# Designing a minibinder against a Pseudomonas ATP-dependent zinc protease

The target is an ATP-dependent zinc protease from Pseudomonas.

Target sequence: MRNLVPSPQITATLALCAALFSTGVMANQPQIYGLHEKVSLHELALELPAKLDTGAETASLSAKNIEMFKRDGGEWVRFQVGLDNAKQAPIIEKPLARMSYIKRRADDRQPGDKQLYSARPVVEMDICVGDELKNIEVNLTDRSAFEFPLLIGSTALKEFNAAVSPGVRYSAGQPSCTQAS

Starting binder: QSTLARAKARARAVIRRRAERRRRGGSEEDEAEFRREMQEIRRDTKDSLTEEEKEELEEQIEEVVEELDAQQ

Computed backbone of the complex, before any changes:
């Protein structure tokens, strides 16, 4: 009769492992998003309409007053999100992840130009679509002429395990991420 | 001239005027006017352009912006 009772910790561990395996199998289905979705810049509690563009590689966020600077031996970017009527848009400072060089279209190259690129700083942002929160790279540029302040490109779509349906809009609903970043 | 061609021409003119205002030290009021002008183009064409034509309009806008940025 002595020491015949199995440890509660061993029993709880086995049950937990079984639940995790079942959950993992179900998580492989793609998320179906529309061509347009409501997105949150989670760290700012800022909601934006976004275009989901499988033809673009890197996401692009509208920004103004973009300034490169040095801090603690590294390169940093200071900017504000390019919002309509955004006198009070917060100033954001983030480490520079990299520079992105967007090759100009061939038909607007001038004589003598061998390589002509538009350069954009890239930073990491916590972005929420539906209930999925991901840390993604965004390049920063003035998008005030464009319909959408945020473009979600193919690299980010892979992080979201997303498929885009061109006939659907705003199917993910209100961003509802609760995860602390 | 088609509805799409007129919309493209209108958008180009608006973007060029905005670039000129910025060269003269453009104000926040100038930027608000630009945003209103772009909204009006999109509103005026919402029901008269197909979705493919709206995408072509947006591509033209991107090209004009890139053209003007290259001149800076």
């Amino acid at each position: 009769m002595r020491n015949l009772v199995p440890s509660p910790q061993i029993t709880a561990t086995l049950a937990l492992c079984a639940a995790l395996f079942s959950t993992g199998v179900m998580a492989n289905q793609p998320q179906i998003y529309g061509l347009h979705e409501k997105v949150s810049l989670h760290e700012l509690a800022l909601e934006l309409p976004a275009k989901l563009d499988t033809g673009a590689e890197t996401a692009s966020l509208s920004a103004k007053n973009i300034e490169m600077f040095k801090r603690d031996g590294g390169e940093w970017v200071r900017f504000q999100v390019g919002l309509d009527n955004a006198k009070q848009a917060p100033i954001i400072e983030k480490p520079l992840a990299r520079m992105s060089y967007i090759k100009r279209r061939a038909d607007d190259r001038q004589p003598g130009d061998k390589q002509l690129y538009s350069a954009r700083p890239v930073v990491e942002m916590d972005i929420c679509v539906g209930d999925e929160l991901k840390n993604i790279e965004v390049n920063l540029t003035d998008r005030s002429a464009f319909e959408f302040p945020l473009l979600i490109g193919s690299t980010a779509l892979k992080e979201f395990n997303a498929a885009v349906s061109p006939g659907v809009r705003y199917s993910a609903g209100q961003p509802s991420c609760t995860q602390a970043s | 001239q088609s509805t799409l061609a007129r919309a493209k021409a209108r958008a180009r003119a608006v973007i060029r005027r905005r670039a000129e205002r910025r060269r003269r030290g453009g104000s926040e009021e100038d930027e608000a006017e630009f945003r209103r002008e772009m909204q009006e183009i999109r509103r005026d064409t919402k029901d008269s352009l197909t979705e493919e034509e709206k995408e072509e309009l947006e591509e033209q806008i991107e090209e004009v912006v890139e053209e003007l940025d290259a001149q800076q």

Nothing here is measured: all structures and effects on binding are a model's predictions.

1. Round one combines R22G and R35Q, and predicted affinity decreases sharply. In the starting binder, R22 on helix 1 forms a salt bridge with target D142, while R35 on helix 2 rests against target D84. The mutant has no reliable docked position. Both mutations remove positive charge beside an aspartate, and glycine also tends to weaken helices, so either could be responsible.

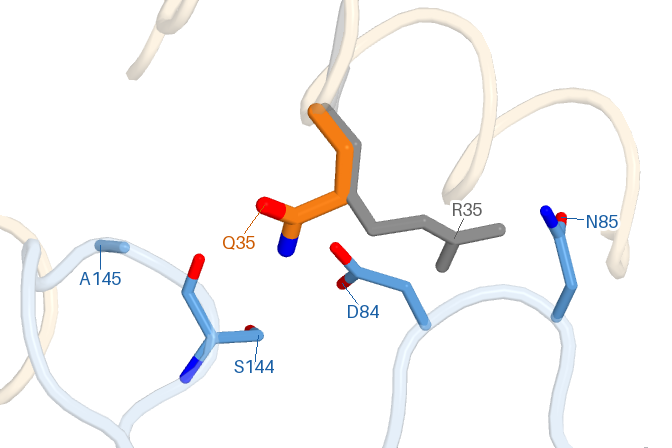
R35Q overlaid on the parent's pose near target D84, N85, S144 and A145, with the old side chain gray, the new one orange and target residues blue. Dashes in these pictures mark polar contacts in a single prediction; the text counts only contacts that most of the models share.

2. With E28R and E55D, the binder is predicted to bind much worse. Its E28, on helix 2, has no lasting target contact, but E55 on helix 3 pairs with target K51. Aspartate keeps the charge with one carbon less reach, which may break that pair, although the model cannot place the mutant well enough to show it.

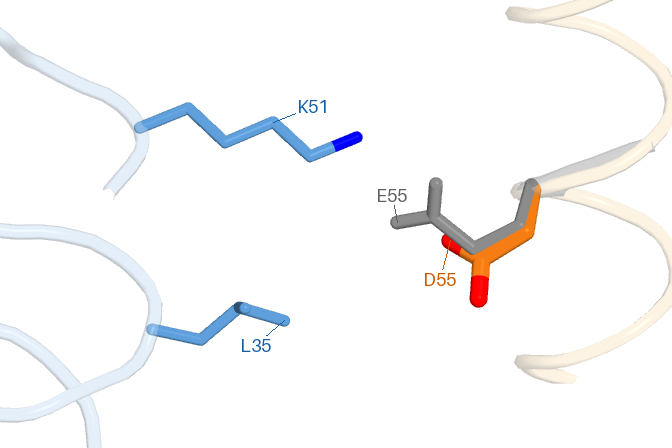
E55D overlaid on the parent's pose, beside target L35 and K51.

3. Q39R and E66L come next, and predicted binding is improved. On helix 3, position 66 trades a salt bridge with target R120 for packing against target I102, a natural partner for leucine. On helix 2, R39 just reaches target D84, where glutamine had no steady contact. Binder F34 and A70 also gain contacts with target S144 and L116, respectively. The credit cannot be divided, and both mutations enter the parent sequence, the best design so far.

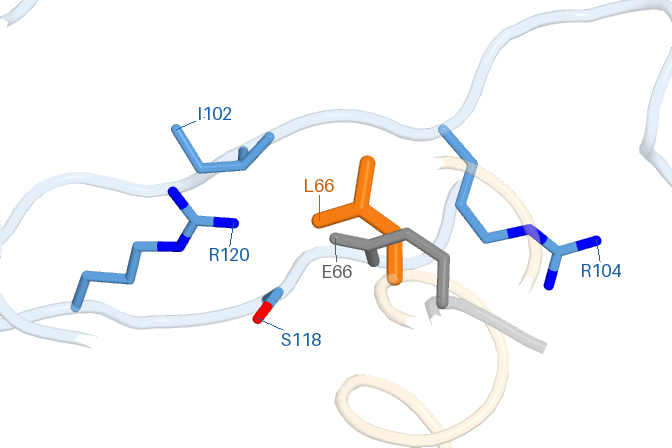
E66L among target I102, R104, S118 and R120.

4. The pair R22M and D69S gives a far poorer predicted binder. Methionine is long like arginine but cannot form a salt bridge with target D142, while serine replaces a helix 3 aspartate that only grazes target S118. No dependable pose emerges. Removing the charge at binder position 22 has now accompanied two large losses, which makes it the likelier cause.

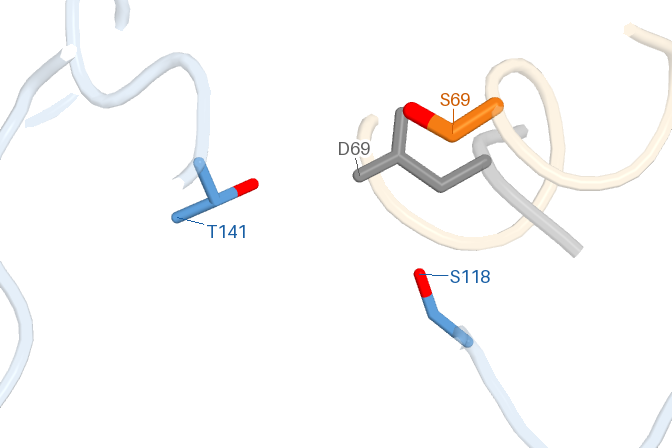
D69S near target S118 and T141.

5. E55D together with E58K is expected to hurt badly. Binder E58, on helix 3, lies near the like-charged target E147, so lysine might seem a sensible replacement, yet the complex becomes too uncertain to interpret. The mutation shared with round two is E55D, which suggests that reaching target K51 takes the full length of glutamate. E58K may add harm of its own.

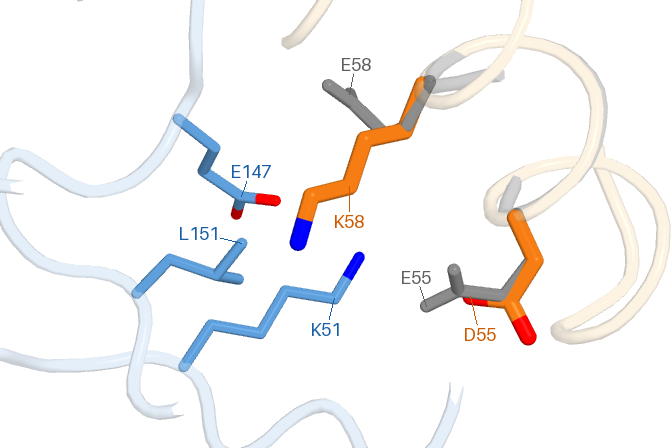
E55D and E58K overlaid on the parent's pose, with target K51, E147 and L151.

6. Predicted affinity increases with Q60F and A70L, both on helix 3. Position 60 makes no steady target contact before or after. At position 70, alanine touches only target L116, whereas leucine lies against target R104, L116, Y117 and S118. Filling this patch with a larger nonpolar group probably explains the gain, though an indirect effect of F60 is possible. Both mutations are carried forward.

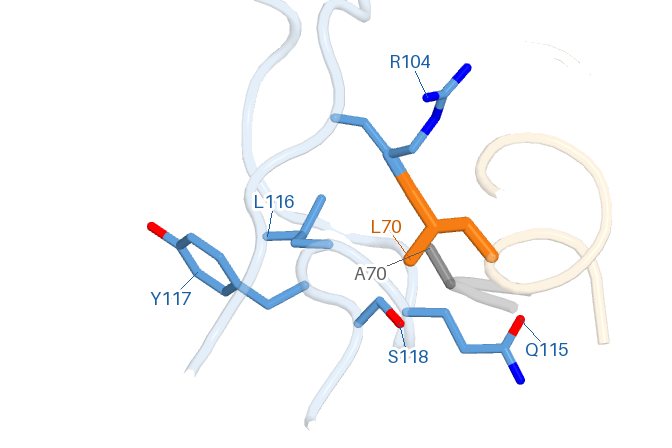
A70L beside target R104, Q115, L116, Y117 and S118.

7. Introducing R42V and L66K greatly reduces predicted binding. In the parent sequence, R42 on helix 2 hydrogen-bonds to the backbone of target A145 and lies against target E147, while L66 contacts target I102 and R104. Valine is short and has no side-chain hydrogen-bond donor, and lysine brings positive charge toward an arginine. Either could explain why the model finds no convincing pose.

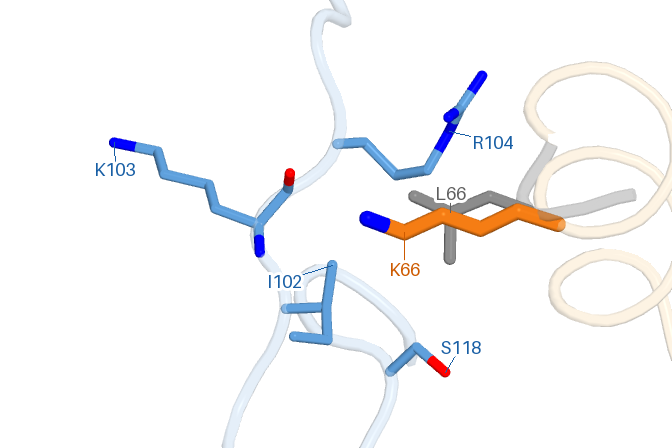
L66K overlaid on the parent's pose, near target I102, K103, R104 and S118.

8. The mutant carrying R42W and D69E is a better predicted binder. Tryptophan, whose ring NH can donate a hydrogen bond, retains the bond to the backbone of target A145 and the contact with target E147, and adds packing against target F146. Glutamate at binder position 69 turns a marginal contact with target S118 into a hydrogen bond, presumably through its extra length. Either may drive the gain, and both join the parent sequence.

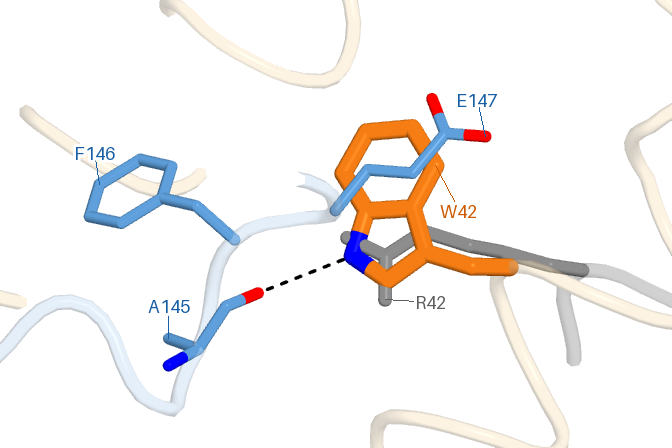
R42W against target A145, F146 and E147.

9. E51K with E63I, both on helix 3, is predicted to bind worse. Binder E51 packs against target L35 and pairs with target R169, while binder E63 pairs with target R104 despite lying near the acidic target D108. Neither replacement holds a steady contact. Binder E55, L66 and E69 also lose their partners, suggesting that the two acids help seat the whole helix.

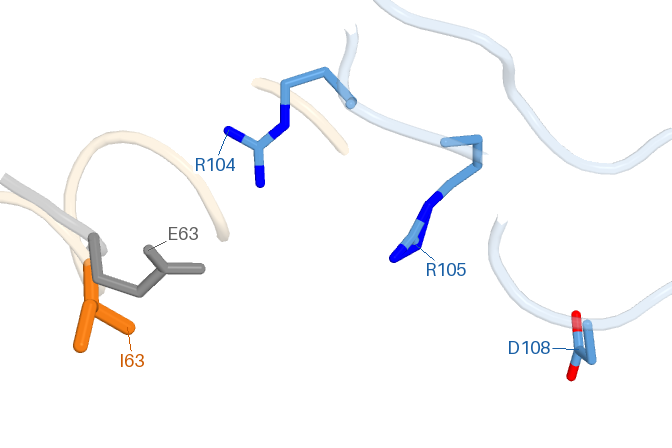
E63I near target R104, R105 and D108.

10. When the same positions receive E51D and E63Y, predicted affinity decreases. Binder D51 keeps the charge but loses target L35 and R169, so length seems to matter here too. Binder Y63 gives up the salt bridge for packing against target A106 and L116. The pose shifts, moving binder L66 off target I102 and breaking the hydrogen bond from binder E69 to target S118.

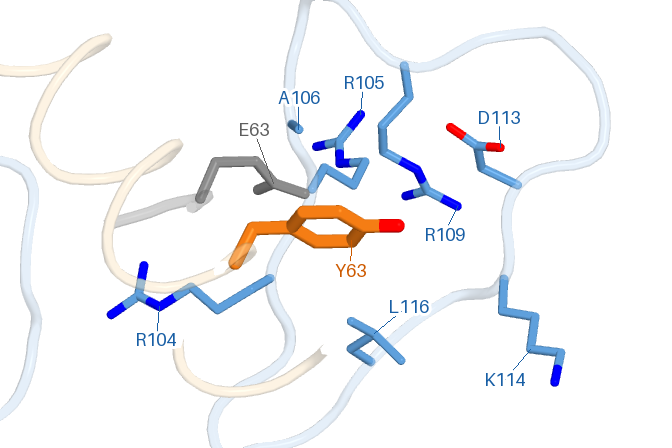
E63Y with target R104, R105, A106, R109, D113, K114 and L116.

11. K46R and E63Y reduce predicted binding. Locally, both look attractive: R46 on helix 2 gains a salt bridge with target E147, where lysine had no steady partner, and Y63 packs against target R105, A106 and L116 while hydrogen-bonding to the backbone of target K114. However, binder E55, L66 and E69 lose their hold on target K51, I102 and S118, respectively. New contacts apparently need not repay the ones they displace.

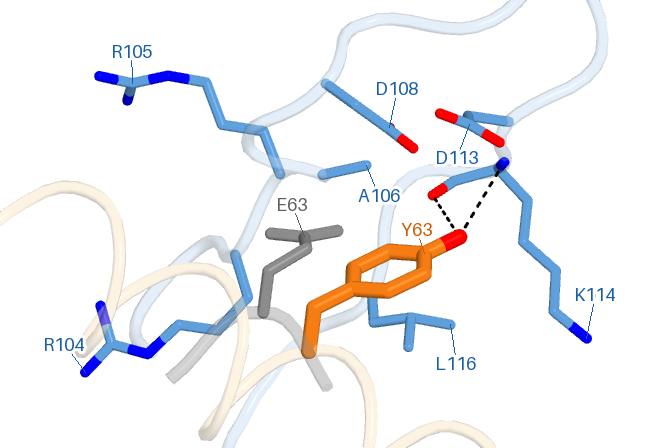
E63Y with target R104, R105, A106, D108, D113, K114 and L116.

12. A large drop in predicted affinity follows R35Y and E62K. Binder Y35 keeps arginine's contact with target S144 and adds packing and a backbone hydrogen bond with target L83. On helix 3, K62 still touches target F146 but loses glutamate's salt bridge with target R120. The binder shifts, and the salt bridges of its R39, E55 and E63 disappear. Reversing a charge beside an arginine is a plausible cause, though tyrosine may also pull the binder out of position.

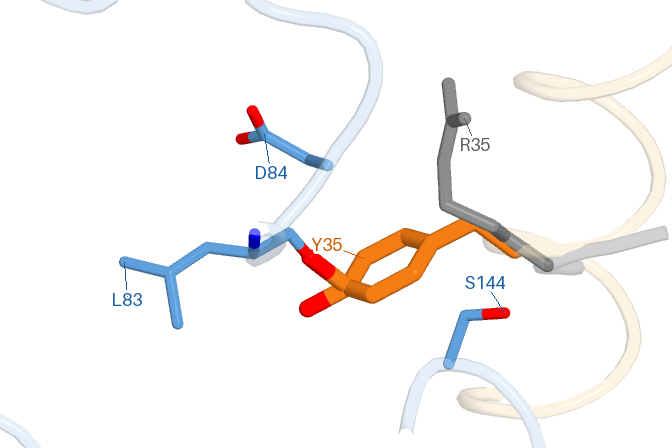
R35Y beside target L83, D84 and S144.

13. R18M paired with L66K makes a much poorer predicted binder. On helix 1, R18 forms a salt bridge with target D142 and a hydrogen bond with target S144, and methionine keeps neither. Binder K66 leaves target I102 for R104, and the pose moves. Both mutants containing L66K fare badly, which argues against lysine there, but each also removes an interface arginine.

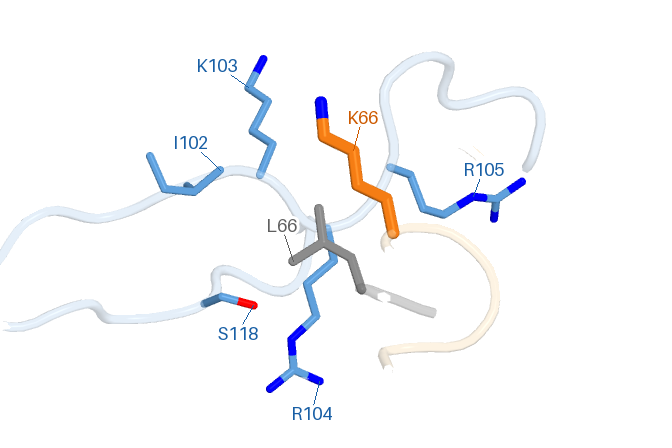
L66K near target I102, K103, R104, R105 and S118.

14. With R22K and E63D, predicted binding is essentially unchanged. Both salt bridges fade to slight contacts: binder K22 brushes target D142, and binder D63 brushes target R104 and R105. Each mutation preserves charge, so general electrostatic attraction may be enough at these positions. The parent sequence stays as it is.

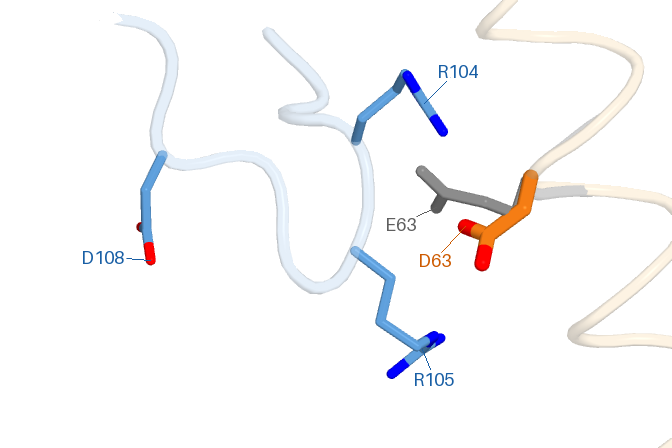
E63D near target R104, R105 and D108.

15. E63R and L66F are expected to hurt. Binder R63 finds no steady partner where glutamate paired with target R104, and the bulkier F66 rests against that arginine instead of target I102. Binder E55 and E69 again lose their polar contacts. Charge repulsion, a poorly fitting ring, or both may be unseating helix 3.

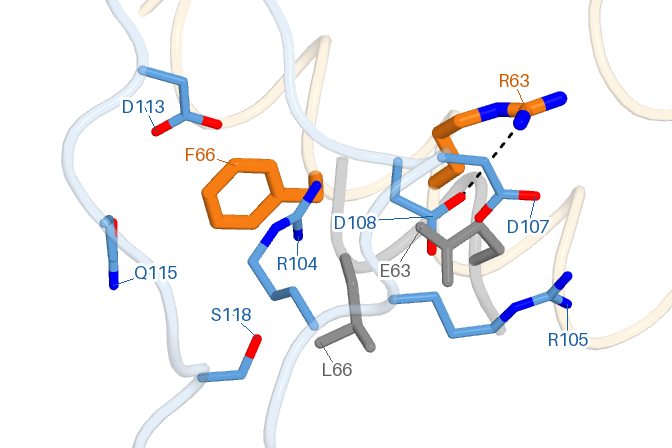
L66F and E63R with target R104, R105, D107, D108, D113, Q115 and S118.

The best design is the one from round eight, carrying Q39R, R42W, Q60F, E66L, D69E and A70L. It is predicted to bind far better than the starting binder, and its modelled interface is confident.

Final binder: QSTLARAKARARAVIRRRAERRRRGGSEEDEAEFRREMREIWRDTKDSLTEEEKEELEEFIEEVVLELELQQ

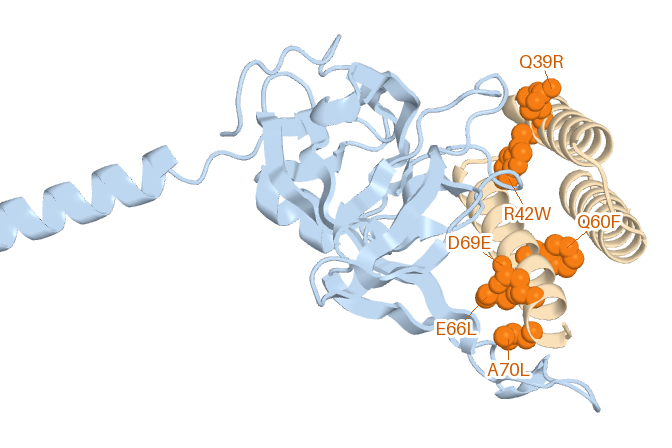
The final complex, with the target pale blue, the binder pale orange and side chains that differ from the start shown as orange spheres.

Because every round changes two residues, the preferences at individual positions are inferences. On helices 1 and 2, the predictions favor positive side chains facing the target's aspartates: binder R18 and R22 at D142, and binder R39 at D84. Lysine appears tolerable at position 22. Binder F34, M38, W42 and I61 cover the target's S144 to E147 loop, with position 42 suited to a large side chain that can hydrogen-bond to the backbone.

Along helix 3, the predictions favor acids facing the target's basic residues: binder E51 at R169, E55 and E58 at K51, E62 at R120, and E63 at R104. Glutamate's length seems to matter at 51 and 55, and at 69 for reaching target S118, whereas 63 appears to accept aspartate. Leucine suits binder position 66, against target I102, and position 70, against the target patch around L116. The changes to avoid are stripping charge from binder positions 18 and 22, shortening or reversing the acids at 51 and 55, reversing those at 58 and 62, removing the acid at 63, and placing lysine or phenylalanine at 66.